# Mutating a nanobody against cystatin-B

The target is cystatin-B from Cyprinodontoidei.

Target sequence: MSEGNMLGAWSETKPAGGDFTMLTSWLRYISEETTKRKFNEFKPIEYKEQLVHGKNYVIKVQVGENDYVLLQVFQSFPLGNKVETKFEGVQDDHKRDDPLKPF

Starting nanobody, numbered sequentially rather than by an antibody scheme: QLQLVESGGGLVQAGGSMRLSCAASGSVSSNIAGWHRQAPGKQRELVAAIYSGRIKYDDSVKGRFTISRDNTKNTVYLQMNSLKVEDTAVYYCARVVRRGGPYLYWGQGTQVTVSS

Backbone model:
Amino acid sequence: MSEGNMLGAWSETKPAGGDFTMLTSWLRYISEETTKRKFNEFKPIEYKEQLVHGKNYVIKVQVGENDYVLLQVFQSFPLGNKVETKFEGVQDDHKRDDPLKPF
Amino acid sequence: QLQLVESGGGLVQAGGSMRLSCAASGSVSSNIAGWHRQAPGKQRELVAAIYSGRIKYDDSVKGRFTISRDNTKNTVYLQMNSLKVEDTAVYYCARVVRRGGPYLYWGQGTQVTVSS
Repeated sequence: MSEGNMLGAWSETKPAGGDFTMLTSWLRYISEETTKRKFNEFKPIEYKEQLVHGKNYVIKVQVGENDYVLLQVFQSFPLGNKVETKFEGVQDDHKRDDPLKPF
Repeated sequence: QLQLVESGGGLVQAGGSMRLSCAASGSVSSNIAGWHRQAPGKQRELVAAIYSGRIKYDDSVKGRFTISRDNTKNTVYLQMNSLKVEDTAVYYCARVVRRGGPYLYWGQGTQVTVSS
């Protein structure tokens, strides 16, 4: 945890690991519809998160060799058993070293 | 406002069959739907999905499970045949809703227990 972990601040870049395993297929399906592309791979690589009334995420996803997209996703805090996940947008045509910039 | 009602779970012997249903009580304007499952002590995993005119199955269920939908009943089904003890899990329906979204919604889960 860095000194910058305040409510409402964006985190430092984190490796995705398995953090989005449950969501990966759904993120892919929605991103394909939005971009009008069919991805041959869809691997979350890294992300930033922001604590709000839930969490905002900006996620870098590898969709090909040297081909990346950025996703912005909101996930609410649980209310009972329910968590709402909203797909805020996708930015096509990114590179590996592009910054994880909220949009 | 969208409510997902899962049904059809329970106890079944290995080799048996079971059909899960996921009815939506509100308007659903997306063709993206599917099922995940979570075995005790494990992470949720995708079982089957329908999206954009395609169907995907996890390799472990391919040939044994069939996903389908009935748009007139606003319901998605998972037909599970040749059940194995390894299929024991809580099964969660997932639906995408476009209105005000897109949003991803999950059902509350239904237990499937396969005994040897």

Every structure and binding effect described here is computed, not measured.

## Design 1: I32→T

The binder's I32, in CDR1, rests against W26, Y29, I30 and E33 on the target's helix. Does I32→T give the target a stronger partner than the starting design?

Result: No, a weaker one is predicted, so I32 stays. The mutant has no reliable docked position, leaving no new contacts to inspect. Threonine is smaller and more polar, and probably covers this largely hydrophobic patch less well.

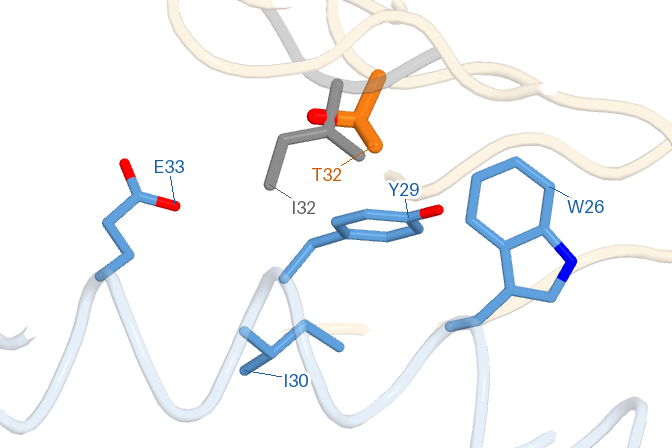
I32→T, with the old side chain in gray, the new one in orange, and target W26, Y29, I30 and E33 in blue. Only one of the repeated predictions is pictured each time, with dashes for its possible hydrogen bonds; some don't hold up in repeat predictions, and the text doesn't count them.

## Design 2: G34→Y

The binder's G34, also in CDR1, only grazes target W26. How does G34→Y compare with the running best in affinity?

Result: It is predicted to fall short and is dropped. The tyrosine meets target W26 and Y29 and hydrogen-bonds to the W26 backbone. However, binder I32 loses those same two rings, and binder H36 loses target M22. The added bulk seems to make contacts at its neighbors' expense.

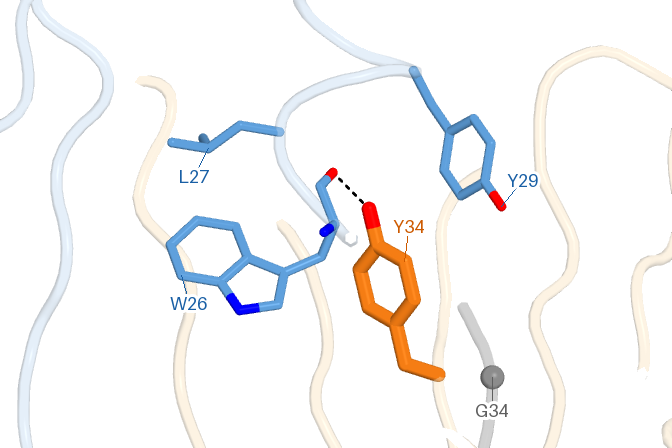
G34→Y beside target W26, L27 and Y29.

## Design 3: P102→L

In CDR3, binder P102 lies against F87 on a target strand, and their backbones share a hydrogen bond. What does P102→L do to affinity?

Result: It raises predicted affinity, making this the running best. Leucine keeps both interactions with target F87, so the contacts alone don't explain the gain. Its longer side chain or freer backbone may fit the strand more comfortably.

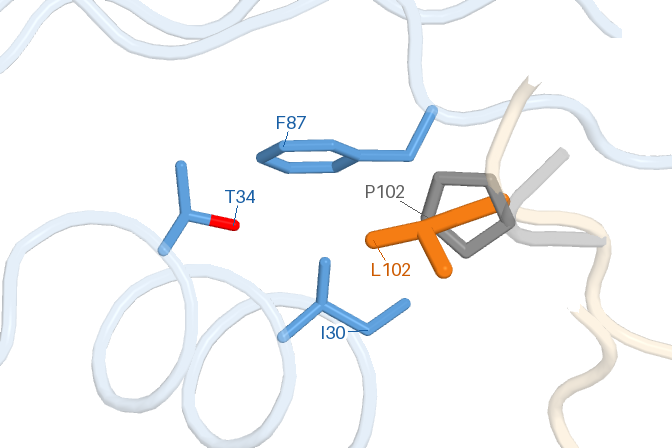
P102→L with target I30, T34 and F87.

## Design 4: Y51→L

The binder's Y51, in CDR2, leans on target Y29. Does binding go down after Y51→L?

Result: Yes, predicted binding goes down, and the mutation is dropped. Leucine still reaches target Y29, and binder V96 picks up target W26, but binder I32 and R54 lose their packing against target Y29 and K38, respectively. A branched side chain in place of a flat ring may disturb the surrounding fit.

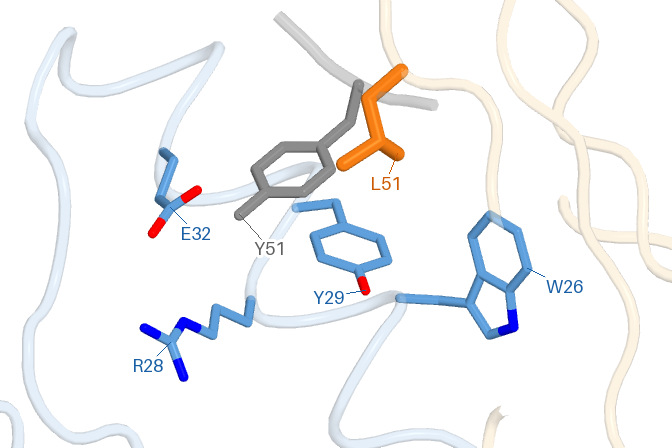
Y51→L near target W26, R28, Y29 and E32.

## Design 5: R54→S

The binder's R54, in CDR2, forms a salt bridge with target E32 but also presses against target K38, another positive charge. Does R54→S strengthen binding?

Result: No, predicted binding stays about the same, and R54 remains. Serine hydrogen-bonds to target K38. That bond and the relief from repulsion plausibly offset the lost salt bridge.

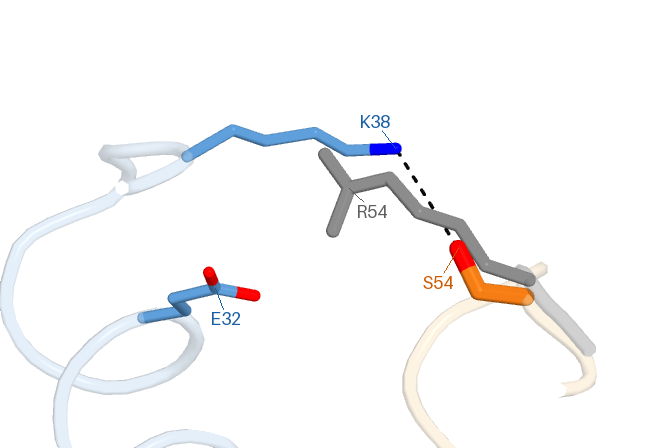
R54→S with target E32 and K38.

## Design 6: I32→F and A33→I

Back in CDR1, binder I32 covers target W26, Y29, I30 and E33, while binder A33 just brushes target W26. Do I32→F and A33→I give the target a stronger partner?

Result: No, a much weaker one is predicted, and neither is kept. Phenylalanine contacts target S25, W26 and Y29, leaving I30 and E33, and the new isoleucine makes no lasting contact. Binder H36 loses its hydrogen bond and packing with target W26, and binder A49 loses target Y29. Crowding is a plausible cause, though the two mutations cannot be separated.

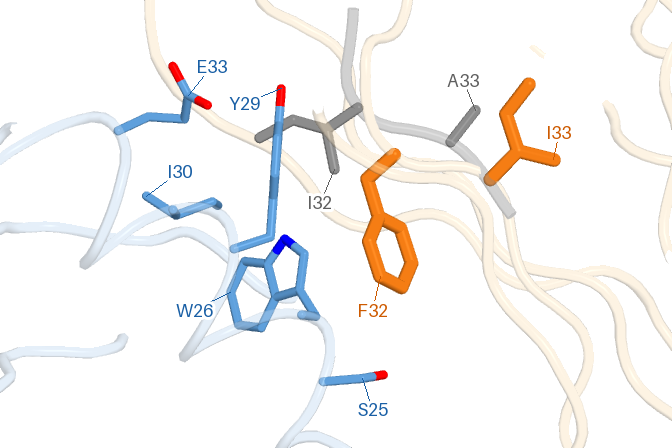
I32→F and A33→I with target S25, W26, Y29, I30 and E33.

## Design 7: A49→Y and L104→Q

Binder A49, in CDR2, touches target Y29. Binder L104, in CDR3, sits against target W26 and shares a backbone hydrogen bond with target T85. How does the variant with A49→Y and L104→Q compare with the running best?

Result: Its predicted affinity falls far short, so both are discarded. No trustworthy complex emerges. Tyrosine may be too large for the alanine's space, glutamine too polar for the tryptophan's surface, or both.

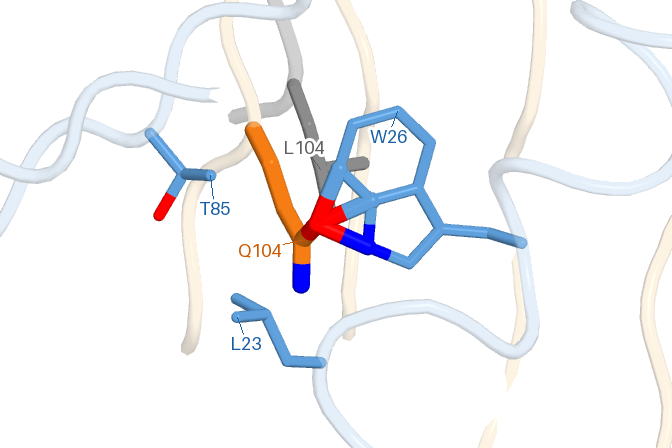
L104→Q near target L23, W26 and T85.

## Design 8: S52→H and V96→F

Binder S52, in CDR2, skims target E33, and binder V96, in CDR3, contacts target I30. What do S52→H and V96→F do to affinity?

Result: They lower predicted affinity and are left behind. Histidine hydrogen-bonds to target E33, phenylalanine spreads over target W26, L27 and I30, and further contacts appear with target S25 and W26. These gains don't explain the decline. Fitting the larger side chains may carry a cost that outweighs the added contact.

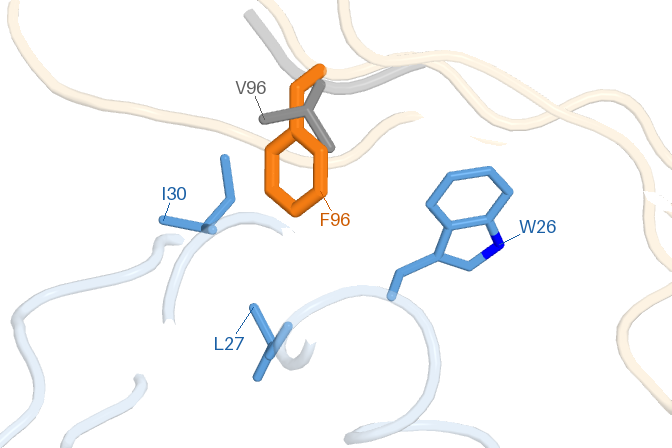
V96→F beside target W26, L27 and I30.

## Design 9: Y51→N and Y103→W

Binder Y51 rests on target Y29, while binder Y103, in CDR3, lies along target E84 and K86. Does binding go down after Y51→N and Y103→W?

Result: No, predicted binding goes up instead, and both join P102→L in the running best. The nanobody shifts on the target. Asparagine hydrogen-bonds to target E33, and tryptophan covers target F74 and T85 as well as E84 and K86. Binder R54 gains a salt bridge with target E33, and binder H36 moves its hydrogen bond from target W26 to S25. The broader ring and the new polar contacts may both help, but neither mutation can take sole credit.

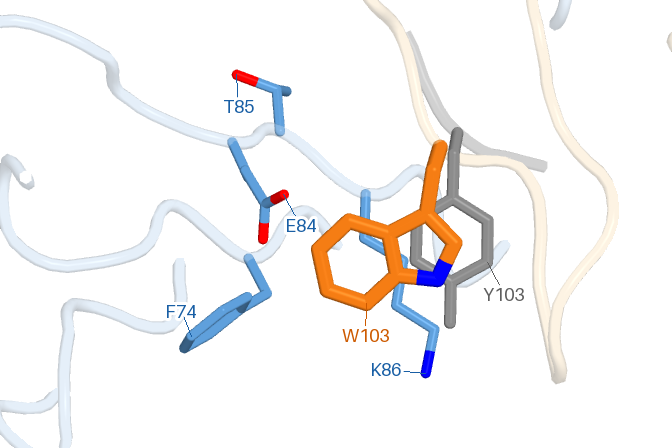
Y103→W with target F74, E84, T85 and K86.

## Design 10: K56→L and R99→K

Binder K56, in CDR2, lies against target Y29 and forms a salt bridge with target E32. Binder R99, in CDR3, lightly touches target E84 and K86. Do K56→L and R99→K strengthen binding?

Result: No, predicted binding gets much weaker, and both are dropped. Leucine only grazes target S25 and Y29, and the new lysine finds no stable partner. The hydrogen bonds from binder H36 and N51 to target S25 and E33 also disappear. Lysine at 56 probably suits its site by offering both a hydrocarbon stem and a positive tip, although the change at 99 may contribute.

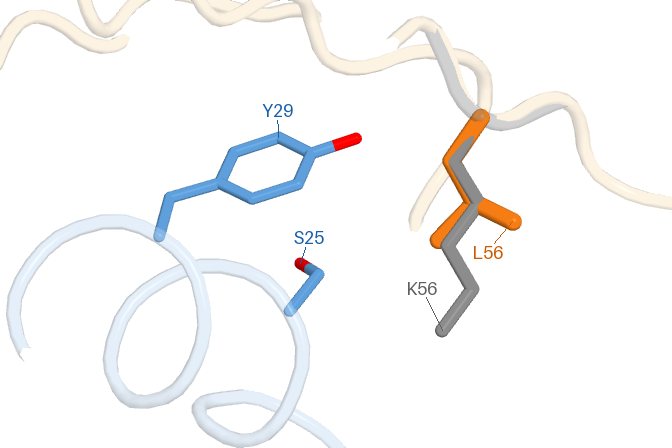
K56→L near target S25 and Y29, with the old binder overlaid on the new pose.

## Design 11: W103→R and L104→N

Binder W103 covers target F74, E84, T85 and K86, while binder L104 links target W26 on the helix with the T85 backbone on the strand. Do W103→R and L104→N give the target a stronger partner?

Result: No, a far weaker one is predicted, and the running best stands. The nanobody docks differently, with arginine against target F20 and asparagine hydrogen-bonding to the backbones of target D19, T21 and M22. Making both hydrophobic side chains polar likely removes the anchor holding CDR3 at the strand.

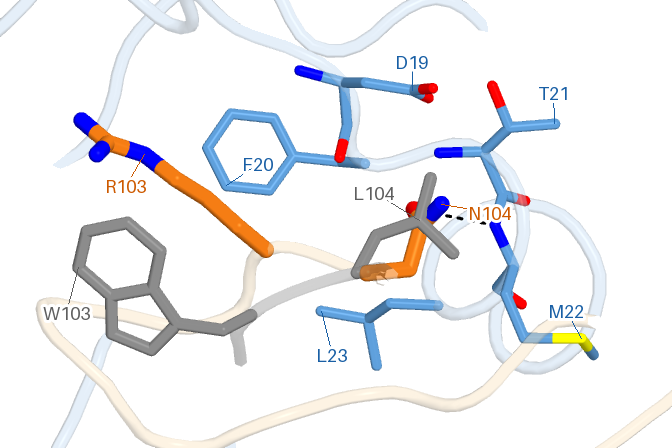
W103→R and L104→N with target D19 through L23, the old binder overlaid on the new pose.

## Design 12: G100→I

The backbone of binder G100, in CDR3, hydrogen-bonds to target K86. How does G100→I compare with the running best?

Result: It falls far short in predicted affinity, so glycine stays. The backbone bond survives, but binder Y105 loses its hydrogen bond to target E84, and binder H36 no longer packs against target S25. Glycine can adopt backbone angles that isoleucine resists, and the loop may depend on that freedom.

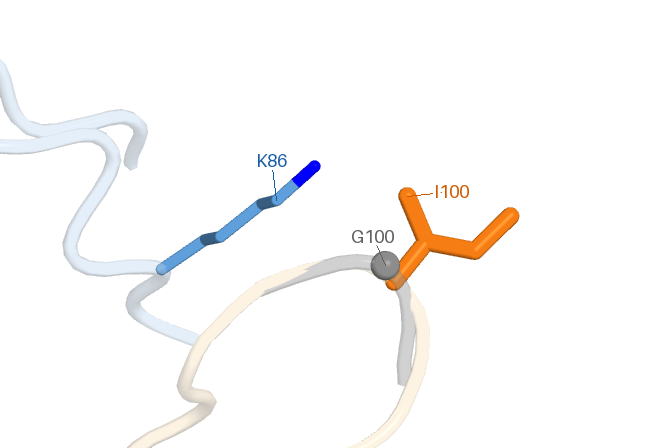
G100→I beside target K86.

## Design 13: N51→L and L102→K

Binder N51 hydrogen-bonds to target E33. Binder L102 now nestles against target I30 and F87, retaining its backbone bond to the latter. What do N51→L and L102→K do to affinity?

Result: They sharply lower predicted affinity, and neither is kept. In a different docking arrangement, the new leucine meets target W26, Y29 and I30, while lysine scarcely reaches target D19. A charge at 102 is probably unwelcome in its original hydrophobic site, though the lost polar contact at 51 could also matter.

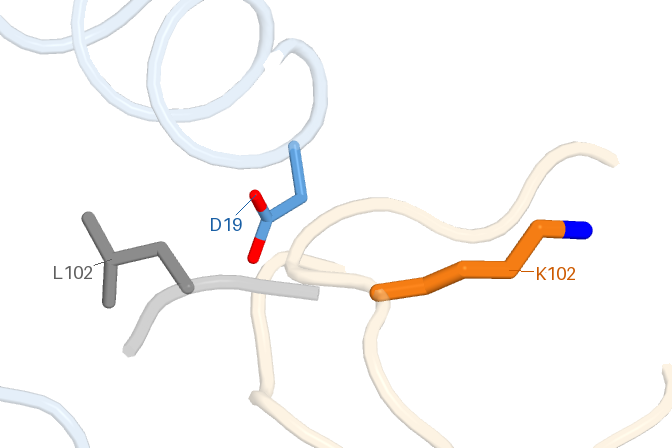
L102→K near target D19, with the old binder overlaid on the new pose.

## Design 14: S52→G and V96→T

In the running best, binder S52 has no persistent target contact, and binder V96 sits against target W26. Does binding go down after S52→G and V96→T?

Result: No, it is predicted to rise, and both enter the running best. Glycine makes no persistent contact either, threonine stays against target W26, and binder L104 gains contact with target F87. The benefit may be indirect, with the loops settling into a better fit, and cannot be assigned to either mutation alone.

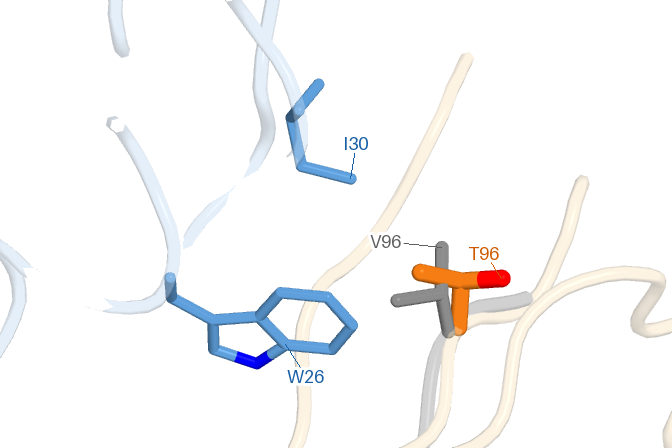
V96→T with target W26 and I30.

## Design 15: N51→K and R95→Y

Binder N51 holds its hydrogen bond to target E33, while binder R95, in CDR3, only brushes target W26. Do N51→K and R95→Y strengthen binding?

Result: No, predicted binding gets weaker, and both are rejected. Lysine makes no lasting contact despite the glutamate's opposite charge, and tyrosine remains marginal at target W26. The lost hydrogen bond is the simplest explanation, though the change at 95 may share responsibility.

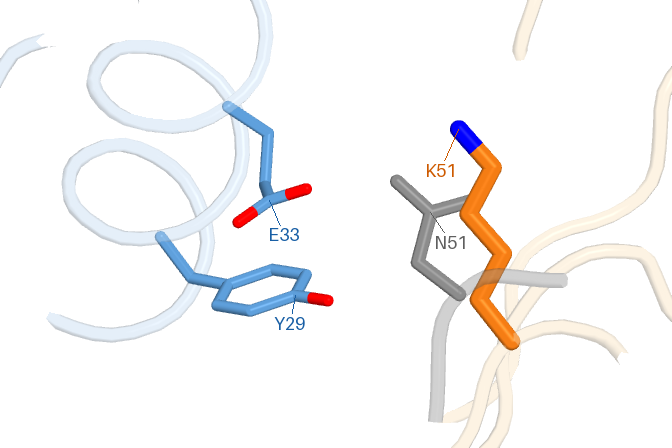
N51→K near target Y29 and E33.

## Design 16: I55→L

Binder I55, in CDR2, has no regular contact with the target. Does I55→L give the target a stronger partner?

Result: No, an equivalent one is predicted, so I55 stays. Leucine also sits off the interface. Binder I32 and R54 gain packing with target I30 and E33, respectively, without a clear benefit. A conservative swap here probably changes too little to matter.

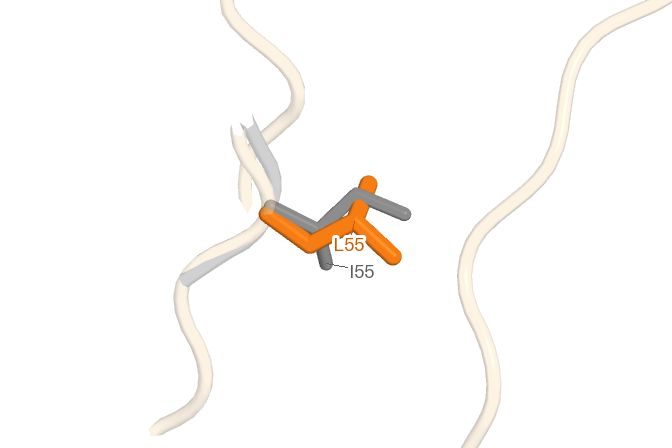
I55→L, with no target residue close enough to be drawn.

## The best design: Y51→N, S52→G, V96→T, P102→L and Y103→W

Design 14 is the overall best. It is predicted to bind far better than the starting nanobody, and its interface is modeled with confidence.

Final sequence: QLQLVESGGGLVQAGGSMRLSCAASGSVSSNIAGWHRQAPGKQRELVAAINGGRIKYDDSVKGRFTISRDNTKNTVYLQMNSLKVEDTAVYYCARTVRRGGLWLYWGQGTQVTVSS

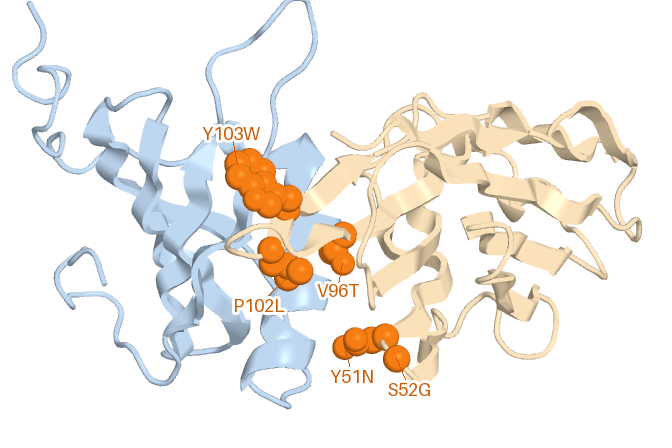
The final complex, with the target in pale blue, the binder in pale orange and the side chains that differ from the start as orange spheres.

## What this target wants from a binder

The predictions favor a CDR3 that spans the target's helix and strand. Binder L102 and L104 form backbone hydrogen bonds with target F87 and T85, while their hydrophobic side chains together cover target W26, I30 and F87. A broad aromatic at 103 reaches target F74, and glycine at 100 appears to preserve the loop's fit.

Around target W26 and Y29, they favor a snug layer of binder side chains: hydrophobic I32 and small A49, A94 and T96, supported by framework H36, L46 and W106. At the acidic edges, they favor well-placed polar partners, with binder N51 and R54 meeting target E33, binder K56 meeting target E32, and binder R99 and Y105 meeting target E84.

The predictions disfavor threonine at binder position 32, leucine at 51, and bulky replacements for the glycines at 34 and 100. Less certainly, since these mutations come in pairs, they disfavor large rings at 32, 49 and 96, polar or charged residues at 102 to 104, lysine at 51, and removing the charge at 56.